# Covering an oily helical patch on a Pontibacillus AAA ATPase

Aromatic rings and aliphatic side chains lie exposed on this AAA ATPase from Pontibacillus, with glutamate, lysine and arginine close by. A binder has to cover the oily surface while leaving those charges access to water or to a partner. Here a helical minibinder of 64 residues takes on that problem. All structures and binding effects that follow are computed, and none is measured.

Target sequence: MKRVMVVGCPGAGKSTFSKHLGSVLNEEVYHLDQLFWLPGWVMREREEFISMQQEVMNQESWVIDGNFGATLPVRLEKADTVIWLDPPREVCLYRILKRYALNRNRTRPDMGEGCEEKLDWEFMKYVWNFNRDKRPKLKERLHKASLHKTVHIIKTTKDAERFLENVKIIKQGSTP

Starting binder sequence: MLSEKELEKYYFKFIRIMFGPSEESKEILEEMKADKNAFREFLEKLKKEHPAQYERFYRRFLSQ

Predicted starting complex, target first:
Amino acid sequence: MKRVMVVGCPGAGKSTFSKHLGSVLNEEVYHLDQLFWLPGWVMREREEFISMQQEVMNQESWVIDGNFGATLPVRLEKADTVIWLDPPREVCLYRILKRYALNRNRTRPDMGEGCEEKLDWEFMKYVWNFNRDKRPKLKERLHKASLHKTVHIIKTTKDAERFLENVKIIKQGSTP
Amino acid sequence: MLSEKELEKYYFKFIRIMFGPSEESKEILEEMKADKNAFREFLEKLKKEHPAQYERFYRRFLSQ
């Protein structure tokens, strides 16, 4: 695998998984959220966001994590491998709650001001409704893609760990 | 003191009651309340770590 997309519901563990995968593959990981959001939660301009993704994808190999459905077809065209993290939505929301609580306990001055109550609820509703609103189209797109590219579906933390260990073993076995 | 696994189960019930079908709410709430000490411990942790979500839960299910 050389050009890898990692997709899934917010809270599915995409960022952590992608960082581990990048370490195993010795590849830089590009997180779409970091490309899209400017300081202060300002959205990057659409055409600039698309251009940045295309610059990354011009490289011979890459790992990109994130959904961003409007630009998914562009990435899907270039990827040779798609990894779909698809845990139950309760797991996704629990991970979001846990991550938020951990970040609020940090000493960083940029913690949570002004976005705790309303953004938390609206975001949690978005995550809960992902299975209704986003997942069916994602599933359809990935099913069609599986006819001509590798698609992996990972539903549990244990399966994600096993997948990464297998990739590591294959990479080490192909080194000598 | 709730184990990490027991706390996780309470969070799953909390998530389900807050966002899932309303017809499941009564049964889920009864299950959460079955162990008074565990439920109190969960509520204290929820209130500390997620006060906004605690307030929503309290208003919908405990204040009435």
């Amino acid at each position: 695998m050389k050009r890898v997309m990692v997709v899934g519901c917010p809270g599915a563990g995409k960022s952590t998984f992608s960082k581990h995968l990048g370490s195993v593959l010795n590849e830089e990981v590009y997180h779409l959220d970091q490309l899209f959001w400017l300081p202060g939660w300002v959205m990057r301009e659409r055409e600039e966001f698309i251009s940045m993704q295309q610059e990354v994808m011009n490289q011979e190999s890459w790992v990109i994590d994130g959904n961003f459905g409007a630009t998914l077809p562009v990435r899907l065209e270039k990827a040779d491998t798609v990894i779909w993290l698809d845990p139950p939505r309760e797991v996704c929301l629990y991970r979001i709650l846990k991550r938020y609580a951990l970040n609020r306990n940090r000493t960083r001055p940029d913690m949570g001001e002004g976005c705790e109550e309303k953004l938390d609820w609206e975001f949690m509703k978005y995550v809960w409704n992902f299975n209704r609103d986003k997942r069916p189209k994602l599933k359809e797109r990935l099913h069609k893609a599986s006819l001509h590219k590798t698609v992996h579906i990972i539903k549990t933390t244990k399966d994600a760990e096993r997948f990464l260990e297998n990739v590591k073993i294959i990479k080490q076995g192909s080194t000598p | 003191m709730l184990s990490e696994k027991e706390l996780e189960k309470y969070y799953f019930k909390f998530i389900r009651i807050m966002f899932g079908p309303s017809e499941e709410s009564k049964e889920i709430l009864e299950e959460m309340k079955a162990d008074k000490n565990a439920f109190r411990e969960f509520l204290e942790k929820l209130k500390k770590e997620h006060p906004a979500q605690y307030e929503r839960f309290y208003r919908r299910f405990l204040s009435q």

The binder's first helix lies along the target's Glu90, Val91, Leu93, Tyr94 and Leu97, and reaches Trp121, Met124, Lys125 and Trp128. Binder residues between 49 and 56 meet the adjoining surface. Each candidate is made from the template, meaning the best design so far, and compared with it.

## The first helix and the loop beyond it

Our calculations indicate that Gly20Tyr strongly disfavors complex formation. The binder's Gly20 sits in the loop after the first helix and only grazes target Trp128. With tyrosine there, no reliable binding arrangement emerges. The ring may lack room, or the loop may need backbone angles that glycine adopts most easily.

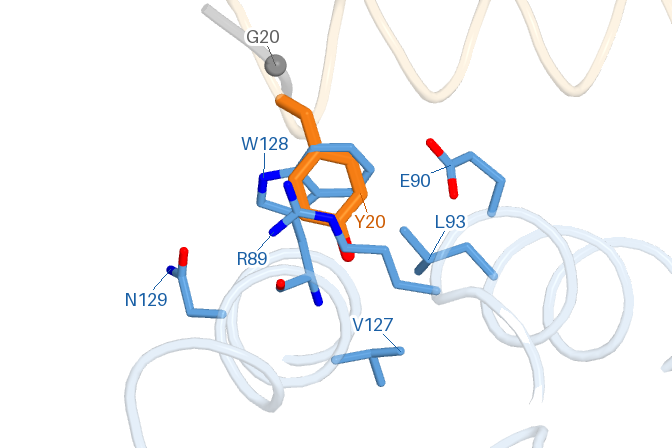
Gly20Tyr laid onto the template's pose near target Trp128 and Asn129, with the old side chain gray, the new one orange and target residues blue. Dashes in these pictures mark polar contacts in a single prediction; some don't hold up in repeat predictions, and the text doesn't count them.

Next to the template, the Ile15Glu variant is predicted to bind far worse. Binder Ile15 nestles among target Glu90, Leu93, Tyr94, Leu97 and Trp128, and the variant cannot be placed with confidence. A carboxylate here would probably have to shed water in an oily hollow, beside another negative charge.

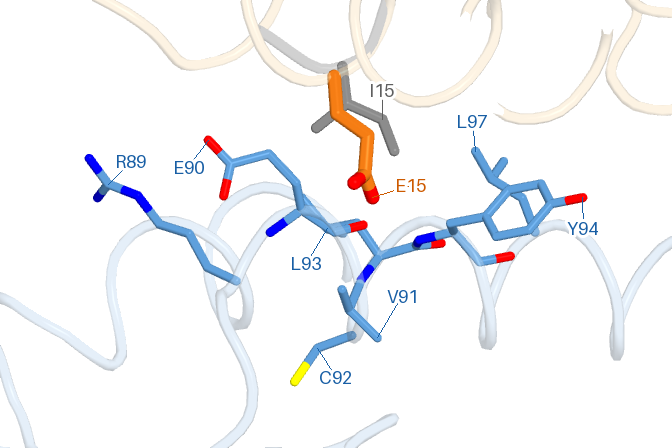
Ile15Glu laid onto the template's pose, with target Glu90, Leu93, Tyr94 and Leu97.

With Phe12Ile, the binder's modelled hold tightens. The phenylalanine rests against target Glu90, Val91 and Tyr94, whereas isoleucine touches only Glu90 in this model. One turn along, binder Arg16 now also leans on Glu90. A smaller side chain may let the helix settle more comfortably, though the contacts alone do not establish that. This candidate becomes the template.

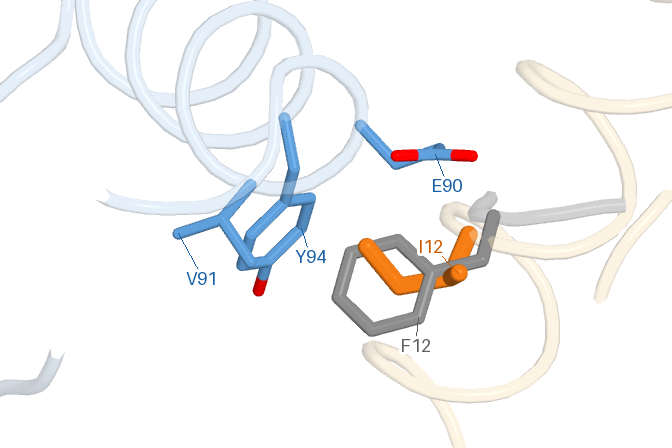
Phe12Ile with target Glu90, Val91 and Tyr94.

The calculations have Phe19Val+Gly20Phe weighing heavily against the complex. Binder Phe19 lies among target Leu93, Trp121, Met124, Lys125 and Trp128, with a backbone hydrogen bond to Trp128, and the double variant finds no convincing pose. Valine may be too short for this pocket, but a ring at position 20 has already proved disruptive alone, so the blame cannot be assigned.

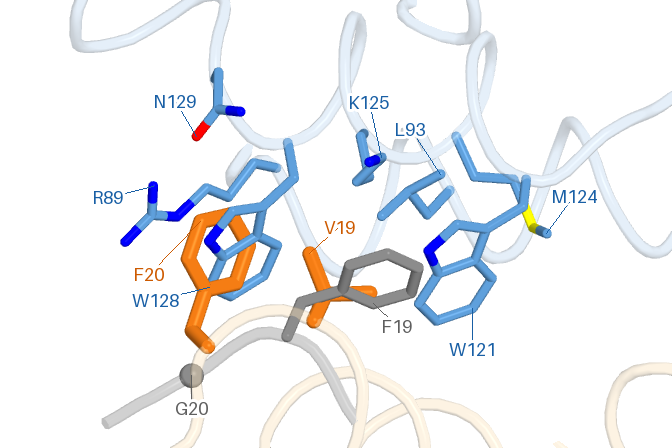
Phe19Val+Gly20Phe laid onto the template's pose, with target Leu93, Trp121, Met124, Lys125 and Trp128.

Glu8Asp+Arg16Lys is expected to bind much worse than the template. Binder Glu8 lies against target Tyr94, and Arg16 forms a salt bridge with target Glu90, but the variant has no dependable placement. Both substitutions preserve charge, so the cause may be aspartate's shorter reach and weaker helix preference, the loss of arginine's broad guanidinium group, or both.

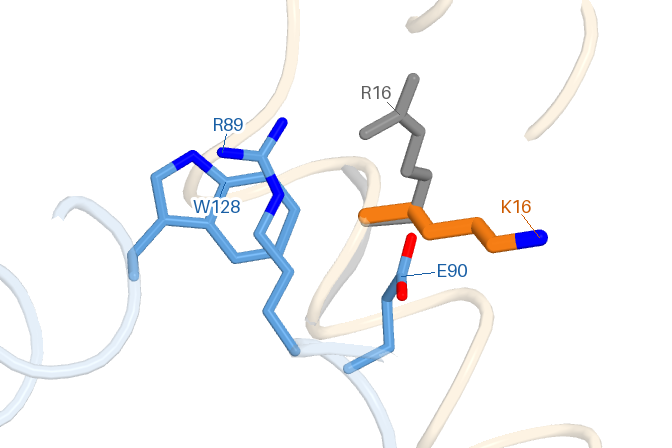
The Arg16Lys substitution with target Arg89, Glu90 and Trp128.

## The fourth helix and the periphery

Once Gln53Leu is present, the predicted grip tightens. Glutamine, on the binder's fourth helix, touches target Trp121 and Met124. Leucine keeps both and also reaches Leu97. Replacing a polar amide with hydrocarbon plausibly suits these nonpolar neighbors, and the substitution joins Phe12Ile in the template.

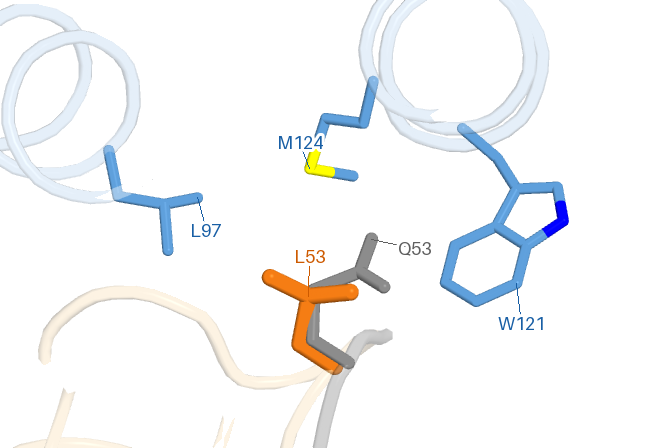
Gln53Leu with target Leu97, Trp121 and Met124.

Glu8Met comes out of the calculations as roughly neutral toward complex formation. Methionine keeps the contact with target Tyr94 and adds Val91, while binder Glu4 forms a salt bridge with target Lys98. These additions bring no clear benefit, so Glu8 stays, although its charge appears dispensable.

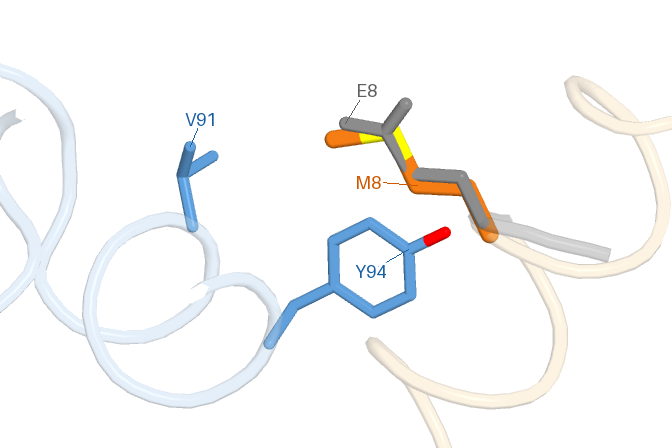
Glu8Met with target Val91 and Tyr94.

The Asn37Glu variant is predicted to bind about as well as the template. Neither side chain at this position on the third helix makes lasting contact with the target. The salt bridge from binder Glu4 to target Lys98 appears here too, again without a gain, and the template is unchanged.

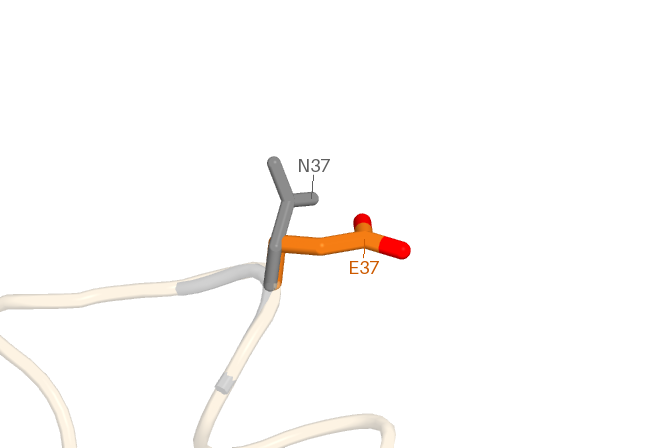
Asn37Glu, with no target residue close enough to draw.

## Around the target's tryptophans

With Phe19Trp, the modelled hold loosens sharply. Tryptophan still meets target Trp121, Met124 and Trp128 and keeps the backbone hydrogen bond, but it loses Leu93 and Lys125. Elsewhere, binder Leu53 parts from target Met124, while His50 gains target Ala101. The larger ring system probably cannot seat itself as phenylalanine does.

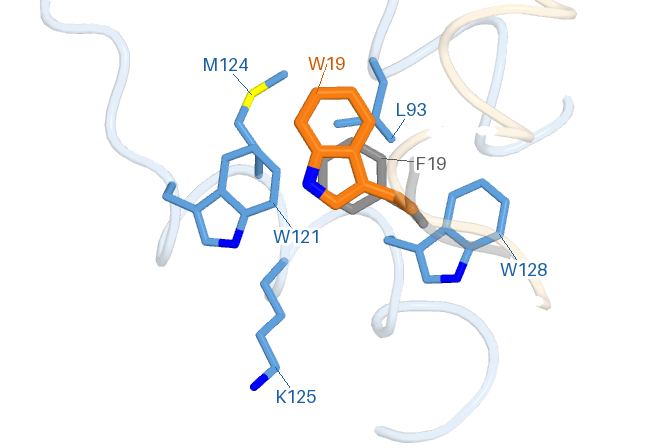
Phe19Trp with target Leu93, Trp121, Met124, Lys125 and Trp128.

Our calculations indicate that Arg56Leu disfavors the complex. Both side chains lie against target Trp121 from the fourth helix, but in the variant binder His50 loses touch with target Tyr100. Arginine's flat, positive head may suit an indole ring better than leucine does, so an aromatic neighbor need not call for a greasier partner.

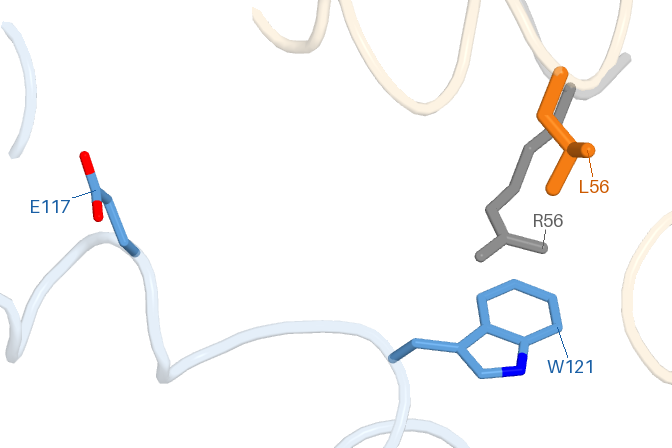
Arg56Leu with target Glu117 and Trp121.

Compared with the template, Phe19Tyr has far weaker predicted binding. Like tryptophan, tyrosine retains target Trp121, Met124, Trp128 and the backbone hydrogen bond while giving up Leu93 and Lys125. Binder Leu53 also loses target Leu97 and Met124. The only addition is a hydroxyl, which suggests that the pocket has little room for extra length or polarity.

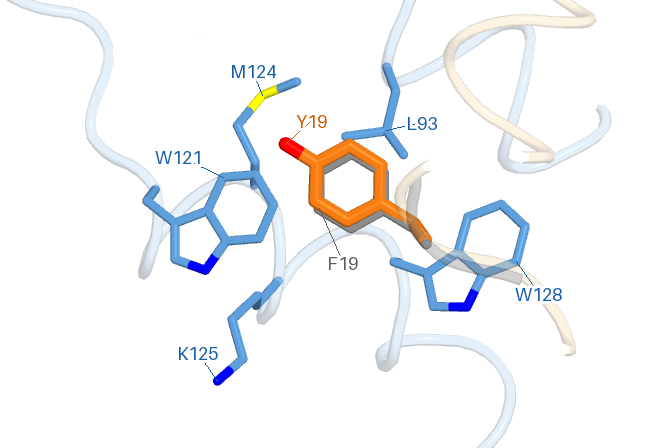
Phe19Tyr with target Leu93, Trp121, Met124, Lys125 and Trp128.

When Ile15Leu+Arg56Glu is introduced, the computed hold loosens. Leucine keeps target Leu93, Tyr94 and Leu97 but misses Glu90 and Trp128, and binder Ile12 loses a contact with target Val91 seen in the template. Glu56 still touches target Trp121, with the charge reversed. Either the altered branching or the lost arginine could be responsible.

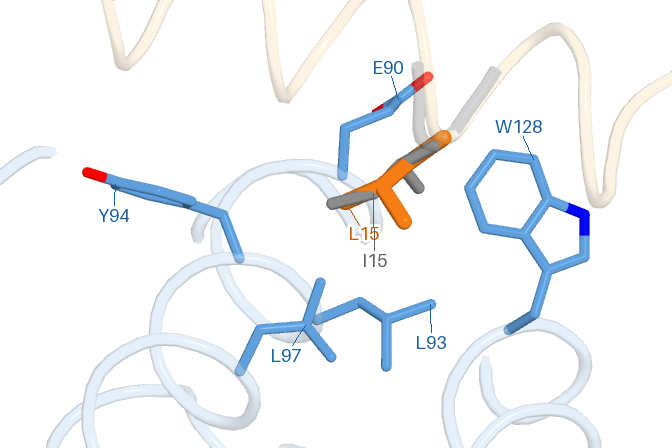
The Ile15Leu substitution with target Glu90, Leu93, Tyr94, Leu97 and Trp128.

Ile15Asp+Met18Gln is calculated to disfavor complex formation severely. It replaces the isoleucine in the oily hollow and the methionine that covers target Trp121, and no trustworthy pose results. The outcome echoes Ile15Glu, so the acid alone might suffice, and the effect of glutamine remains unknown.

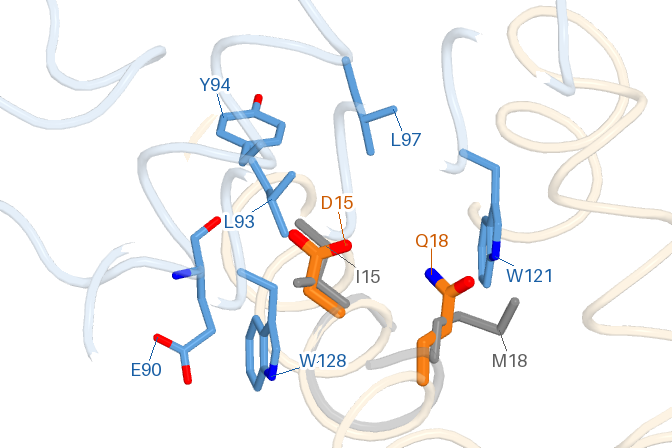
Ile15Asp+Met18Gln laid onto the template's pose, with target Leu93, Tyr94, Leu97, Trp121 and Trp128.

## The second helix and the Trp128 pocket

The Glu30Lys variant and the template are expected to bind about equally well. This position on the second helix has no persistent target contact with either charge, which probably explains the indifference. Glu30 is retained.

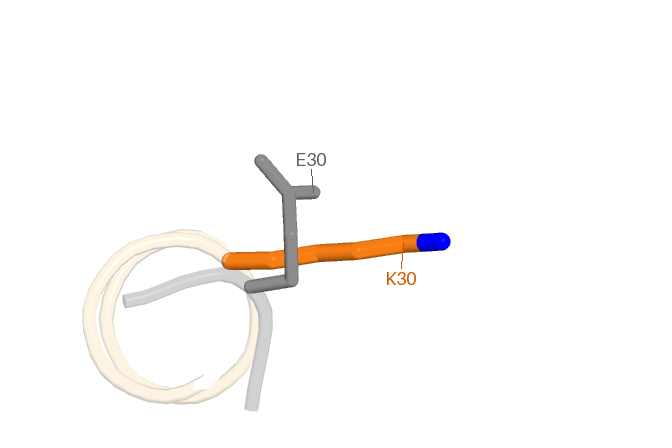
Glu30Lys, with no target residue near enough to show.

With Phe19Leu in place, the predicted grip holds about steady. Leucine loses target Leu93 but keeps Trp121, Met124, Lys125, Trp128 and the backbone hydrogen bond. Binder Leu53 slips off target Leu97, and Glu4 pairs with target Lys98. Unlike tyrosine and tryptophan, leucine preserves the Lys125 contact, suggesting that a compact nonpolar fit matters more than aromaticity. The template keeps Phe19.

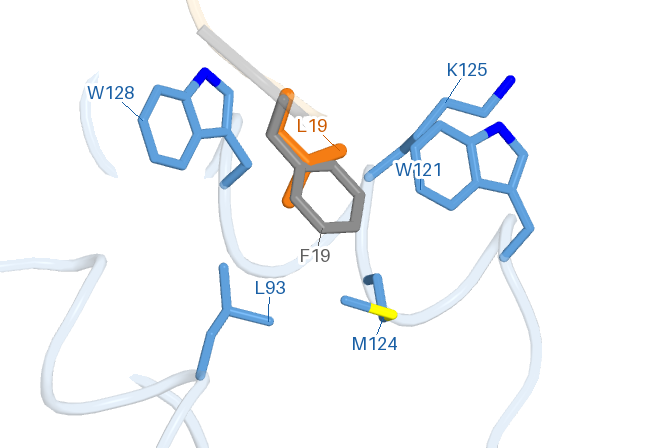
Phe19Leu with target Leu93, Trp121, Met124, Lys125 and Trp128.

## The binder's scaffold and the rim of the site

Our calculations indicate that Lys13Met+Lys45Val favors complex formation. Neither position, on the first and third helices respectively, has a steady target contact before or after. Elsewhere, binder Glu49 gains a salt bridge with target Lys98, while Leu53 loses target Leu97. Removing positive charge may ease the approach to the target's basic residues, or the fold may shift subtly. Neither substitution is tested alone, and both enter the template.

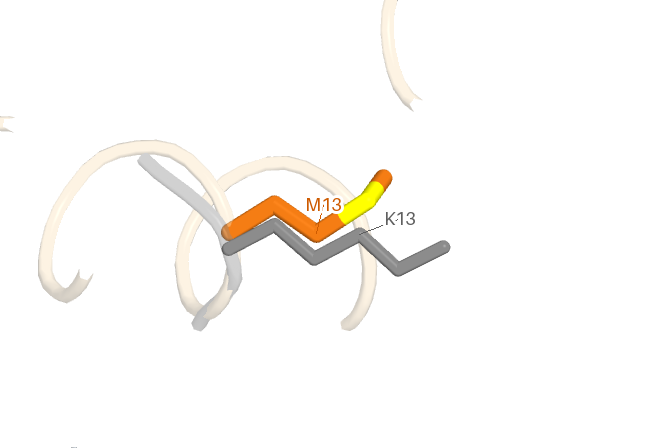
The Lys13Met substitution, with no target residue within drawing range.

Next to this template, Ile28Val is predicted to bind about equally well. It trims a methylene group from the second helix, where neither residue engages the target, and it is not carried forward.

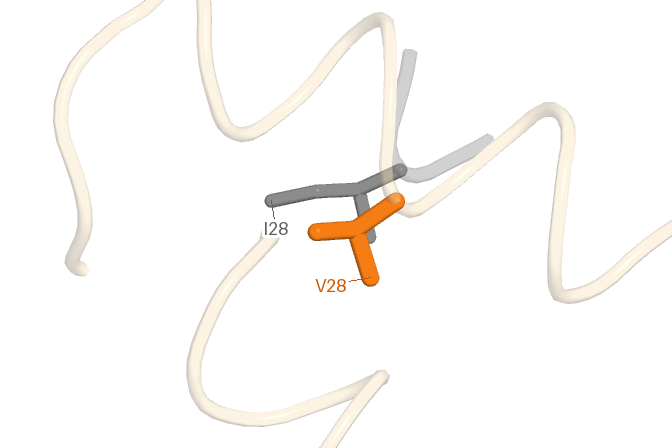
Ile28Val, with no target residue close enough to draw.

Given Lys48Ser, the modelled hold stays much the same. Lysine and serine at this third-helix position both merely brush target Arg104. Removing this positive charge brings no evident gain, and Lys48 remains.

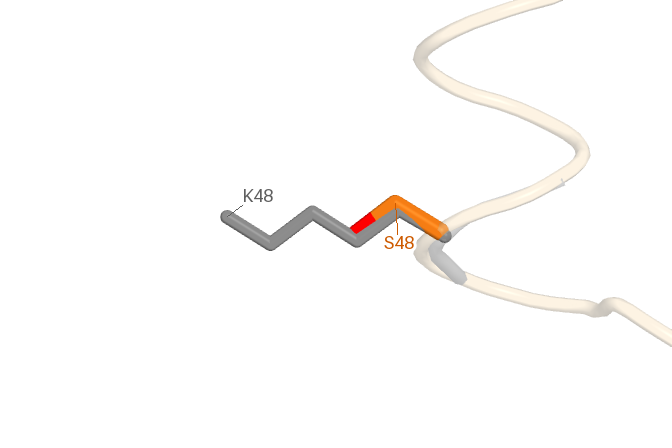
Lys48Ser, with no target residue near enough to show.

## What this surface asks of a binder

The best design carries Phe12Ile+Lys13Met+Lys45Val+Gln53Leu. It is predicted to bind far better than the starting design, with a confidently modelled interface.

Final binder sequence: MLSEKELEKYYIMFIRIMFGPSEESKEILEEMKADKNAFREFLEVLKKEHPALYERFYRRFLSQ

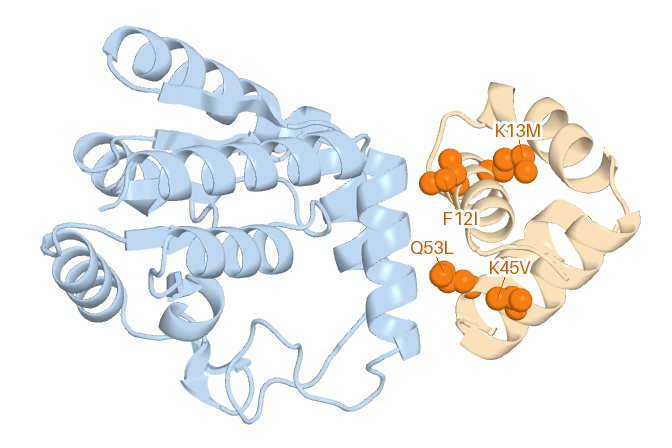
The final complex, with the target pale blue, the binder pale orange and side chains that differ from the start as orange spheres.

The predictions favor a closely fitted nonpolar face on the binder's first helix. Ile15 fills the hollow by target Leu93, Tyr94 and Leu97, while position 19 takes phenylalanine or leucine between target Trp121 and Trp128. Isoleucine is preferred to phenylalanine at 12, where the final model has it touching target Glu90, Val91 and Tyr94. Binder Tyr11 and Met18 extend the cover over target Tyr94 and Trp121, respectively.

On the fourth helix, the models favor leucine at 53 against target Trp121 and Met124, and arginine at 56 beside Trp121. Polar binder residues finish the rim: Arg16 lies against target Glu90, Glu49 pairs with target Lys98, and His50 hydrogen bonds to the backbone of target Leu97.

The calculations argue against an acid at binder position 15, tyrosine or tryptophan at 19, a bulky ring in place of Gly20, and the combination of Asp8 with Lys16. Even where the target is oily, they favor a side chain that fits over one that is simply larger or greasier.